Scientist: The target is the transcription termination/antitermination protein NusG from Eubacteriales: MAEQANWYVVHTYSGYENKVAQDLMTMVENRRLQDLICDVKVPTETVIEEVLDKTGNKTGEKEVQRKLYPGYVFVKMVMNDNTWYIVRNTRGCTGFVGPESKPEPLTEAEVAKMGVETTAELQVDYKVGDTVEITAGPMEGSVGTVEEIDIPARKVRVKITMFGRELPAELELHQVKLF

The starting design is a nanobody: QVQLVESGGGLVQPGGSLRLSCVASGFPSGYFFLIEMGWFRQAPGKEREGLSRIEGGHSGSTSYSDSVKGRFTISRDNAKNTVYLQMNSLKPEDTAVYYCARILGDATSDSEYYYWGQGTQVTVSS

In silico complex, binder last:
């Protein structure tokens, strides 16, 4: 029977979260393991910080990404001896959360609570073939036809017509609405 | 930013029991569930000694030092961000300041490091 992928949590050295995630994703791509190690996430939130000059005066603002779970990386994977070994041998990884020999997957409730996956948050009101309007970015106000929706990647591809030509545009799900 | 506050210490007679609590704060929502926690103690003039630890995750696997195995029990309540140490059959040798800690492992350097609580005094005497 094919094993189902679940979300697991991996502890890392402080500050290595992104490095572990990037290295693991690169190895998955190089070895074509996407069916077994399906996703790697370092959840963050966006916060606004003031930019100050040398004397402490505000000169602007910037968006900064702050890690929600410092020291942890979330991995959606089919758990077996091979995938376990691959993840544990990623530089900066110190182990799985839970018993070392039998890591425990997150429950559905925990997955939802941690914000790593939920179908309700990824629902859109349009489908392939629908006419939509672009609501943000340099193409704001353009009208096009949905070609592809990739909910896990939070992307939508829309074919628009400009200057008599059909052009593809790749956008975020929230940057598009039904026309 | 992380704060750990112990409570439940005090004076107790030999053979008695105490339950220590450690409340954690300064974490994002849902963070405590992931965290490995432990109990340690330090008697005057001695090095800090590890007593018990509880892993993150659902089952929260536990381990104990030989000096307390069978007498002390670690447990956690993730909804309250709290770790407990139930201490039974206390002996004068158990007199110490007791600390909870968040434990962070470093498997490649054979070292661990800790975020310590403030400590709570336990005194076992007649």
């Amino acid at each position: 029977m094919a094993e189902q992928a679940n979300w697991y949590v991996v502890h890392t050295y402080s500050g290595y979260e992104n490095k572990v995630a990037q290295d693991l994703m690169t190895m998955v791509e190089n070895r074509r393991l996407q069916d077994l190690i399906c996703d790697v996430k370092v959840p963050t939130e966006t916060v606004i910080e003031e930019v100050l000059d040398k004397t402490g005066n505000k000169t602007g603002e910037k968006e900064v990404q702050r890690k929600l779970y410092p020291g942890y990386v979330f991995v959606k994977m089919v758990m077996n001896d091979n995938t376990w070994y691959i993840v544990r041998n990623t530089r900066g990884c110190t182990g799985f959360v839970g018993p070392e020999s039998k890591p425990e997957p997150l429950t559905e409730a925990e997955v939802a609570k941690m914000g790593v996956e939920t179908t309700a948050e990824l629902q859109v009101d349009y489908k392939v073939g629908d006419t939509v309007e672009i609501t943000a970015g340099p193409m704001e106000g353009s009208v096009g036809t949905v070609e592809e929706i990739d909910i896990p990647a939070r992307k939508v591809r829309v074919k628009i017509t400009m200057f008599g030509r059909e052009l593809p545009a790749e956008l975020e799900l929230h940057q598009v609405k039904l026309f | 930013q992380v704060q750990l506050v112990e409570s439940g210490g005090g004076l107790v007679q030999p053979g008695g029991s105490l339950r220590l609590s450690c409340v954690a704060s300064g974490f994002p929502s849902g963070y405590f569930f992931l965290i490995e926690m432990g109990w340690f103690r330090q008697a005057p003039g001695k090095e800090r000694e590890g007593l018990s630890r509880i892993e993150g995750g659902h089952s929260g696997s536990t381990s104990y030092s030989d000096s307390v195995k069978g007498r002390f029990t670690i447990s956690r309540d993730n909804a309250k961000n709290t770790v407990y140490l139930q201490m039974n059959s206390l002996k004068p040798e158990d007199t110490a300041v007791y600390y909870c800690a968040r434990i962070l492992g470093d498997a490649t350097s054979d070292s661990e490091y800790y975020y310590w609580g403030q400590g709570t005094q336990v005194t076992v005497s007649s």

Residues are numbered sequentially along each chain, not by an antibody scheme. How does the nanobody sit?

Colleague: All the structures and outcomes here are computed predictions, not measurements. In the binder's CDR1 loop, P28 lies against target L68, and Y31 against Y69, P70 and Y72. Binder F33 meets target L106, E110 and M114, while binder L34 meets V9, Y69 and Y72. From CDR2, G56, H58 and S59 make hydrogen bonds to the target, involving G98, E104 and E110.

Scientist: Each trial is compared with the template, the best design so far. What does H to S at position 58 do?

Colleague: It ranks worse. Binder H58 hydrogen-bonds to target E110 and, through its backbone, to E104. With serine, the nanobody cannot be placed reliably. Serine can also form hydrogen bonds, but may be too short to reach E110.

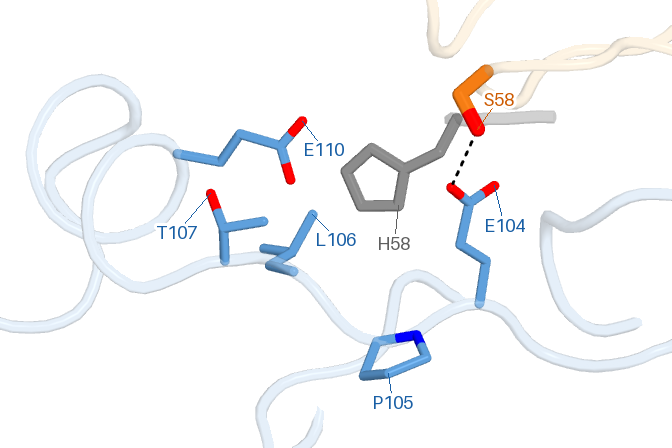
H to S at position 58 near target E104 and E110, with the old side chain gray, the new one orange and target residues blue. Each close-up shows one of several predicted models, with close polar atoms joined by dashes; only those that persist from model to model count as bonds in the text.

Scientist: What about E to S at position 55, also in CDR2?

Colleague: That ranks better and becomes the template. The glutamate only grazes target G98 and P99, and serine makes no consistent contact. However, the pose shifts, and binder I35 now rests against target Y72. Removing a long, charged side chain that contributes little may let the nanobody settle more favorably.

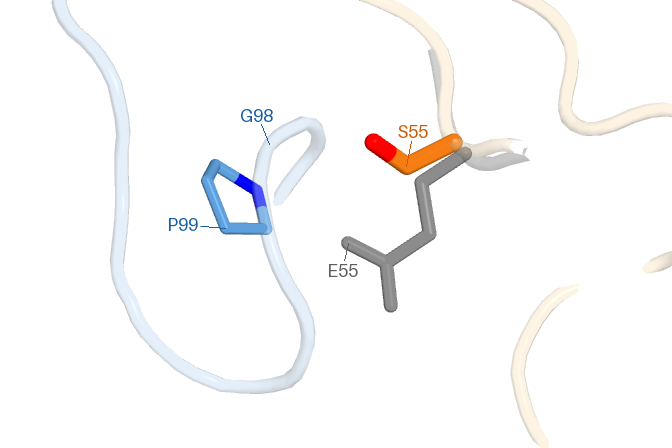
E to S at position 55, beside target G98 and P99.

Scientist: In CDR3, how does D to L at position 106 fare?

Colleague: It ranks about the same, so the template keeps aspartate. A salt bridge with target R88 gives way to leucine packing against target T94. The charged contact lost and the packing gained may roughly cancel.

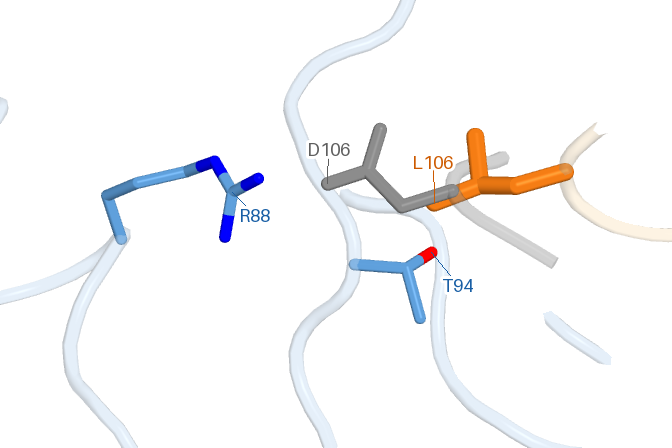
D to L at position 106, with target R88 and T94.

Scientist: And G to E at position 30, in CDR1?

Colleague: The variant ranks better, and E30 joins S55 in the template. Glycine only brushes target Y69 and M114, whereas glutamate lies against K113 and M114 on a target helix. The added side chain offers packing surface, and its negative charge plausibly suits the lysine.

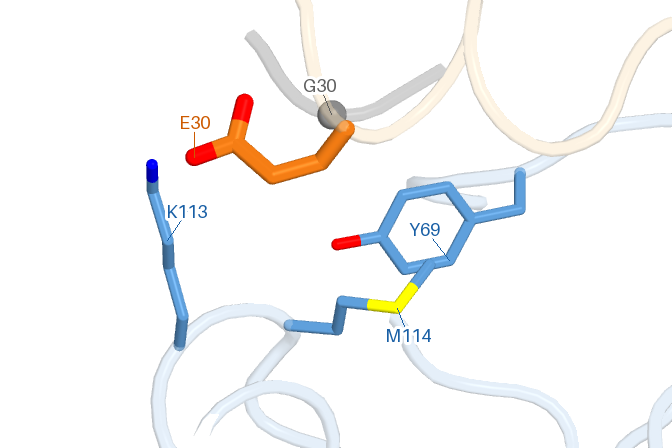
G to E at position 30, with target Y69, K113 and M114.

Scientist: What happens with G to N at position 57?

Colleague: It ranks far worse. This CDR2 glycine makes only glancing contact with target V97 and E104, yet asparagine leaves the nanobody without a dependable pose. There may be no room for a side chain, or the loop may need backbone angles that glycine adopts most easily.

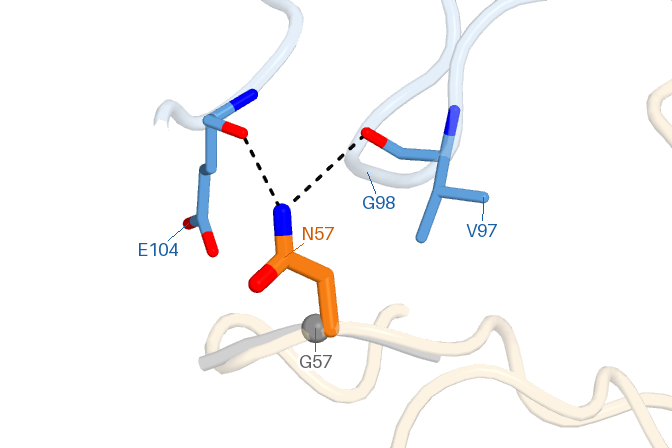
G to N at position 57, near target V97, G98 and E104.

Scientist: How about I to P at position 35?

Colleague: Far worse than the template. Binder I35, in CDR1, rests against target Y72, and the proline variant has no convincing placement. Proline restricts the backbone and lacks an amide hydrogen, so it may distort the loop as well as remove isoleucine's packing.

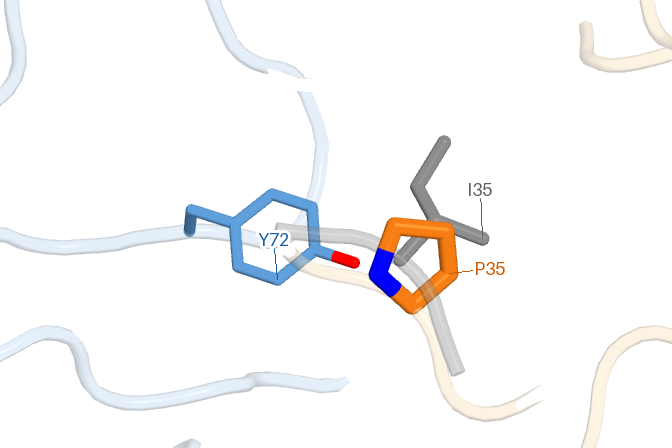
I to P at position 35, beside target Y72.

Scientist: Where does G to I at position 105 rank?

Colleague: Better, so it is carried forward with S55 and E30. This CDR3 glycine makes a backbone hydrogen bond to target H11. Isoleucine instead fits against target Y13 and T94. Covering an aromatic ring and a threonine with a branched, nonpolar side chain probably outweighs the lost bond.

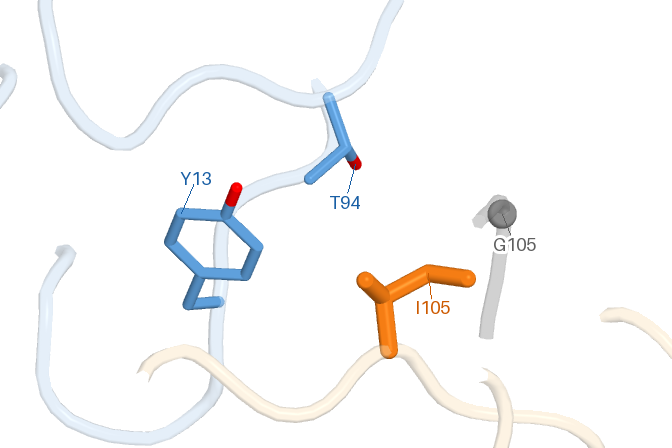
G to I at position 105, with target Y13 and T94 and the old binder laid onto the new pose.

Scientist: What comes of Y to D at binder position 114?

Colleague: That substitution ranks worse. Neither residue keeps contact with the target, but elsewhere in CDR3, binder D110 loses its hydrogen bond to target Y13. The tyrosine may therefore support the loop's shape, helping other residues reach the target.

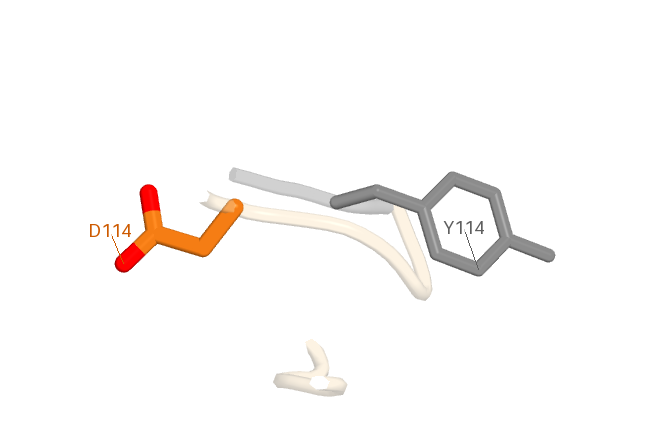
Y to D at binder position 114, with no target residue close enough to be drawn.

Scientist: And A to F at position 107?

Colleague: The design ranks worse. Alanine and phenylalanine both sit against target Y13 and Y16, so the contacts alone don't explain it. Possibly a methyl group already fills the space available to this part of CDR3.

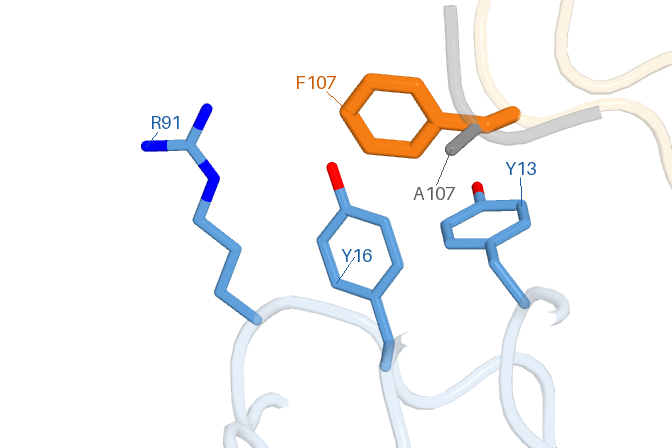
A to F at position 107, with target Y13, Y16 and R91.

Scientist: What does D to L at position 106 do on the present template?

Colleague: Here it ranks worse. Both residues now only skim target Y13, and leucine lacks the T94 contact it makes in the earlier trial. Binder I105 now lies against that threonine, perhaps leaving leucine nothing to gain. The same substitution can fare differently as its surroundings change.

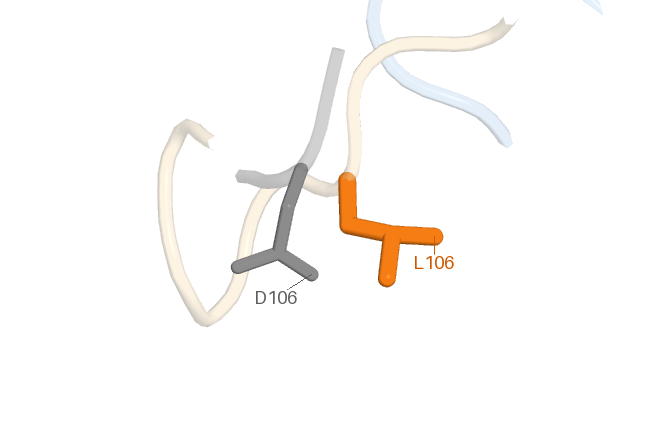
D to L at position 106, with no target residue near enough to be shown.

Scientist: How does G to M at position 57 compare?

Colleague: It ranks far worse. Glycine's light contact with target V97 and E104 gives way to an uncertain pose. Flexible, nonpolar methionine fares like polar asparagine, which suggests a problem of space or backbone shape more than polarity.

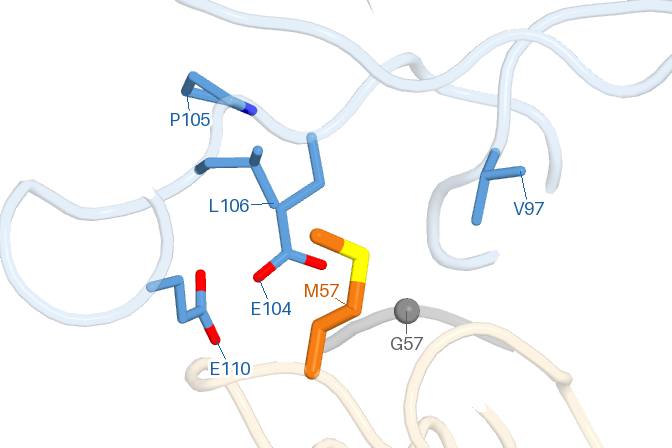
G to M at position 57, near target V97, E104, L106 and E110.

Scientist: What about E to K at position 30?

Colleague: Reversing the charge ranks far worse. In the template, E30 lies against target Y69, K113 and M114. Lysine keeps Y69 and M114 but loses K113, consistent with repulsion between positive charges. Binder F33 gains contact with target L106, and binder S61 with target P99, without making up the difference.

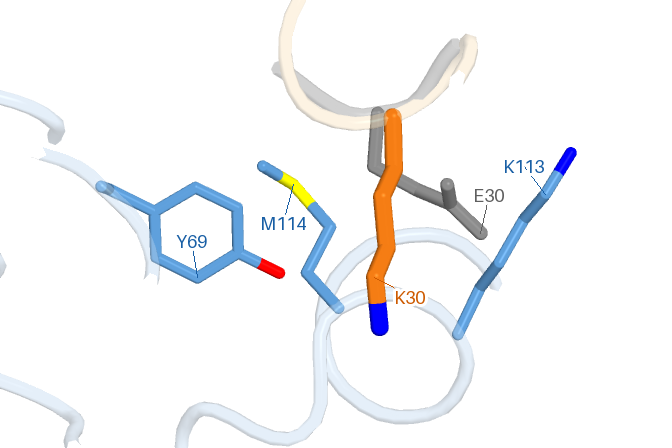
E to K at position 30, with target Y69, K113 and M114.

Scientist: And Y to H at binder position 113, in CDR3?

Colleague: That one ranks worse. Tyrosine just reaches target S14, while the smaller histidine has no lasting target contact. So faint a contact is a thin explanation, and the larger ring may also help organize the loop.

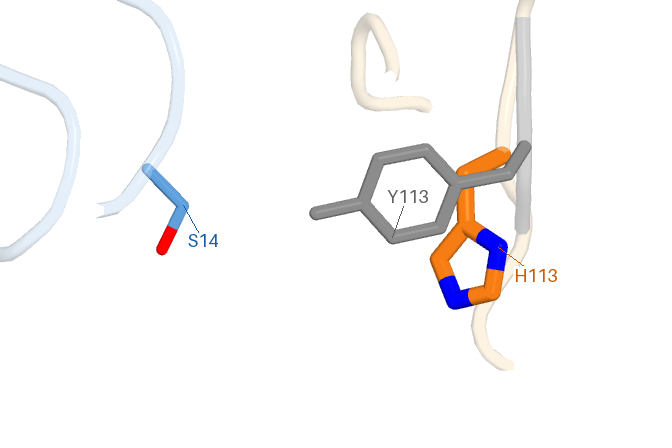
Y to H at binder position 113, beside target S14.

Scientist: What is the outcome of Y to R at position 31?

Colleague: It ranks far worse. Binder Y31 nestles against target Y69, P70 and Y72, and hydrogen-bonds to the backbone of P70. With arginine, no reliable pose emerges. This patch of rings probably suits an aromatic partner much better than a flexible, charged one.

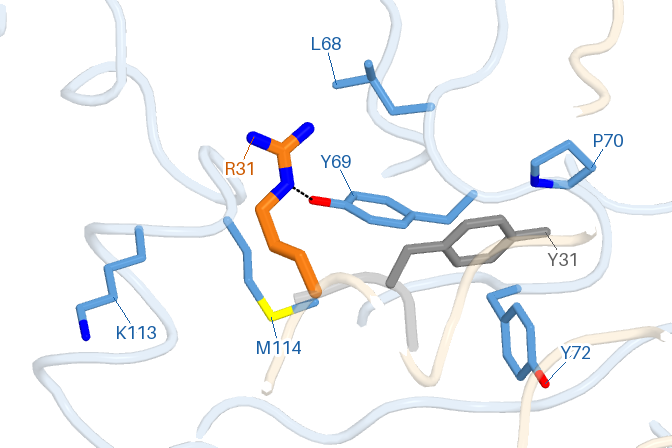
Y to R at position 31, near target Y69, P70, Y72 and K113.

Scientist: And Y to F at position 31?

Colleague: Worse, though by less than arginine. Without the hydroxyl, the bond to target P70 is gone. The ring keeps target Y69 but trades P70 and Y72 for F74, L106, E110, K113 and M114. Binder F27 and P28 gain target Y69, and binder F33 gains L106, while binder E30 loses M114 and binder L34 loses Y69 and M114. The hydroxyl appears to hold CDR1 in a favorable arrangement that the new contacts cannot match.

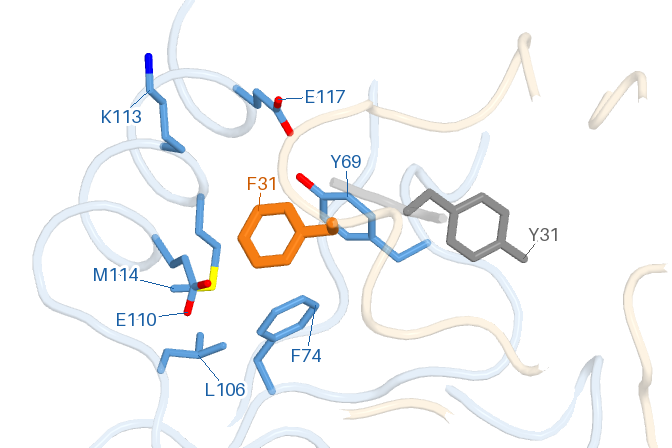
Y to F at position 31, with target Y69, F74, L106, E110, K113 and M114.

Scientist: How does H to L at position 58 turn out?

Colleague: The variant ranks far worse. Binder H58 lies against target E104 and hydrogen-bonds to both E104 and E110, whereas leucine leaves the pose unresolved. A nonpolar side chain cannot replace the bond to E110 and is probably a poor neighbor for these glutamates. Together with serine, this suggests that both reach and polarity matter.

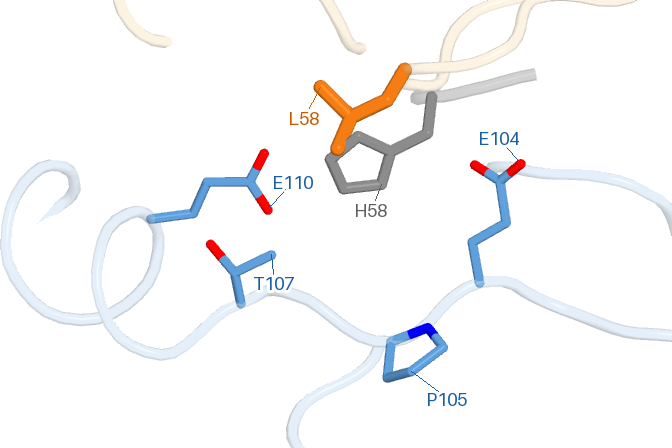
H to L at position 58, near target E104 and E110, with the variant laid onto the earlier design's pose.

Scientist: What does L to Y at position 34 do?

Colleague: It ranks far worse. Binder L34 tucks among target V9, Y69, Y72 and M114, with a backbone hydrogen bond to Y72. The tyrosine variant cannot be positioned with confidence. Its longer, rigid side chain and polar tip may not fit this largely hydrophobic site.

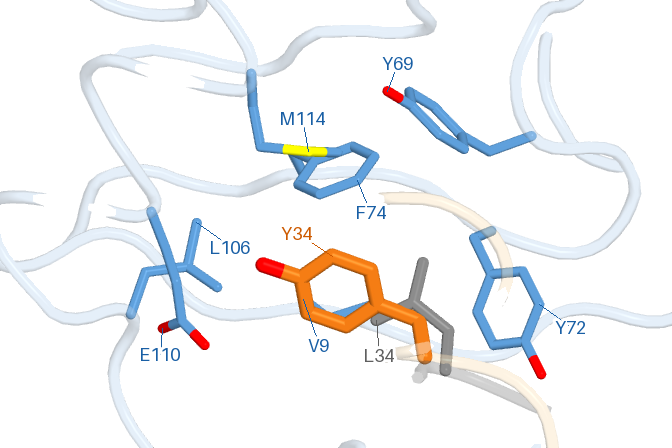
L to Y at position 34, among target V9, Y69, Y72 and M114.

Scientist: And G to P at position 57?

Colleague: Proline ranks far worse. Where glycine skirts target V97 and E104, proline gives no trustworthy pose, just like asparagine and methionine. Such different replacements faring alike points to a need for glycine's small size or backbone freedom.

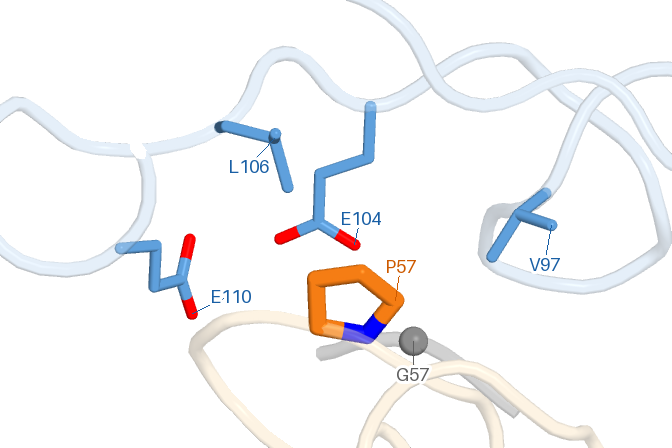
G to P at position 57, near target V97, E104, L106 and E110.

Scientist: Which design ranks best overall?

Colleague: The one combining G to E at position 30, E to S at position 55 and G to I at position 105: QVQLVESGGGLVQPGGSLRLSCVASGFPSEYFFLIEMGWFRQAPGKEREGLSRISGGHSGSTSYSDSVKGRFTISRDNAKNTVYLQMNSLKPEDTAVYYCARILIDATSDSEYYYWGQGTQVTVSS

It ranks far better than the start. Its predicted interface is moderately confident, and whether it really binds is unknown.

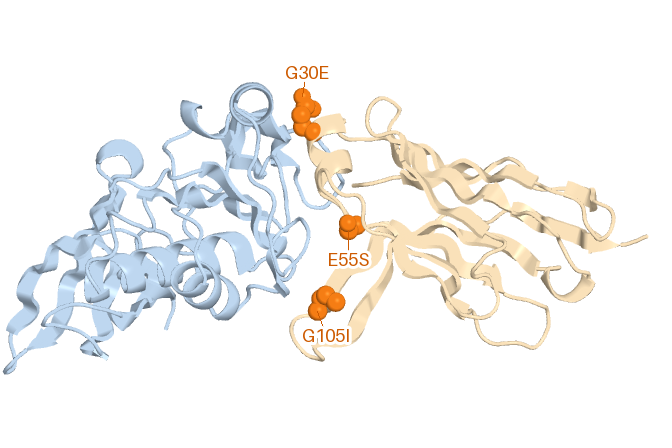
The whole final complex, with the target pale blue, the binder pale orange and the side chains that differ from the start as orange spheres.

Scientist: So what does this target want from a binder?

Colleague: In CDR1, the predictions favor a close fit around target Y69 and Y72: tyrosine with its hydroxyl at binder position 31, leucine at 34 and isoleucine at 35, with glutamate at 30 beside target K113. In CDR2, they favor a small serine at 55, glycine at 57 and histidine at 58, with H58 and S59 supplying hydrogen bonds to the target's acidic E104 and E110 patch. In CDR3, they favor isoleucine at 105 and alanine at 107 against target Y13, which also hydrogen-bonds to binder D110. Binder D106, Y113 and Y114 are preferred over the replacements tried, despite little direct contact.

The predictions argue against positive charge at binder position 30 or 31, large rings at 34 or 107, proline at 35, a short or nonpolar side chain at 58, and giving up the glycine at 57.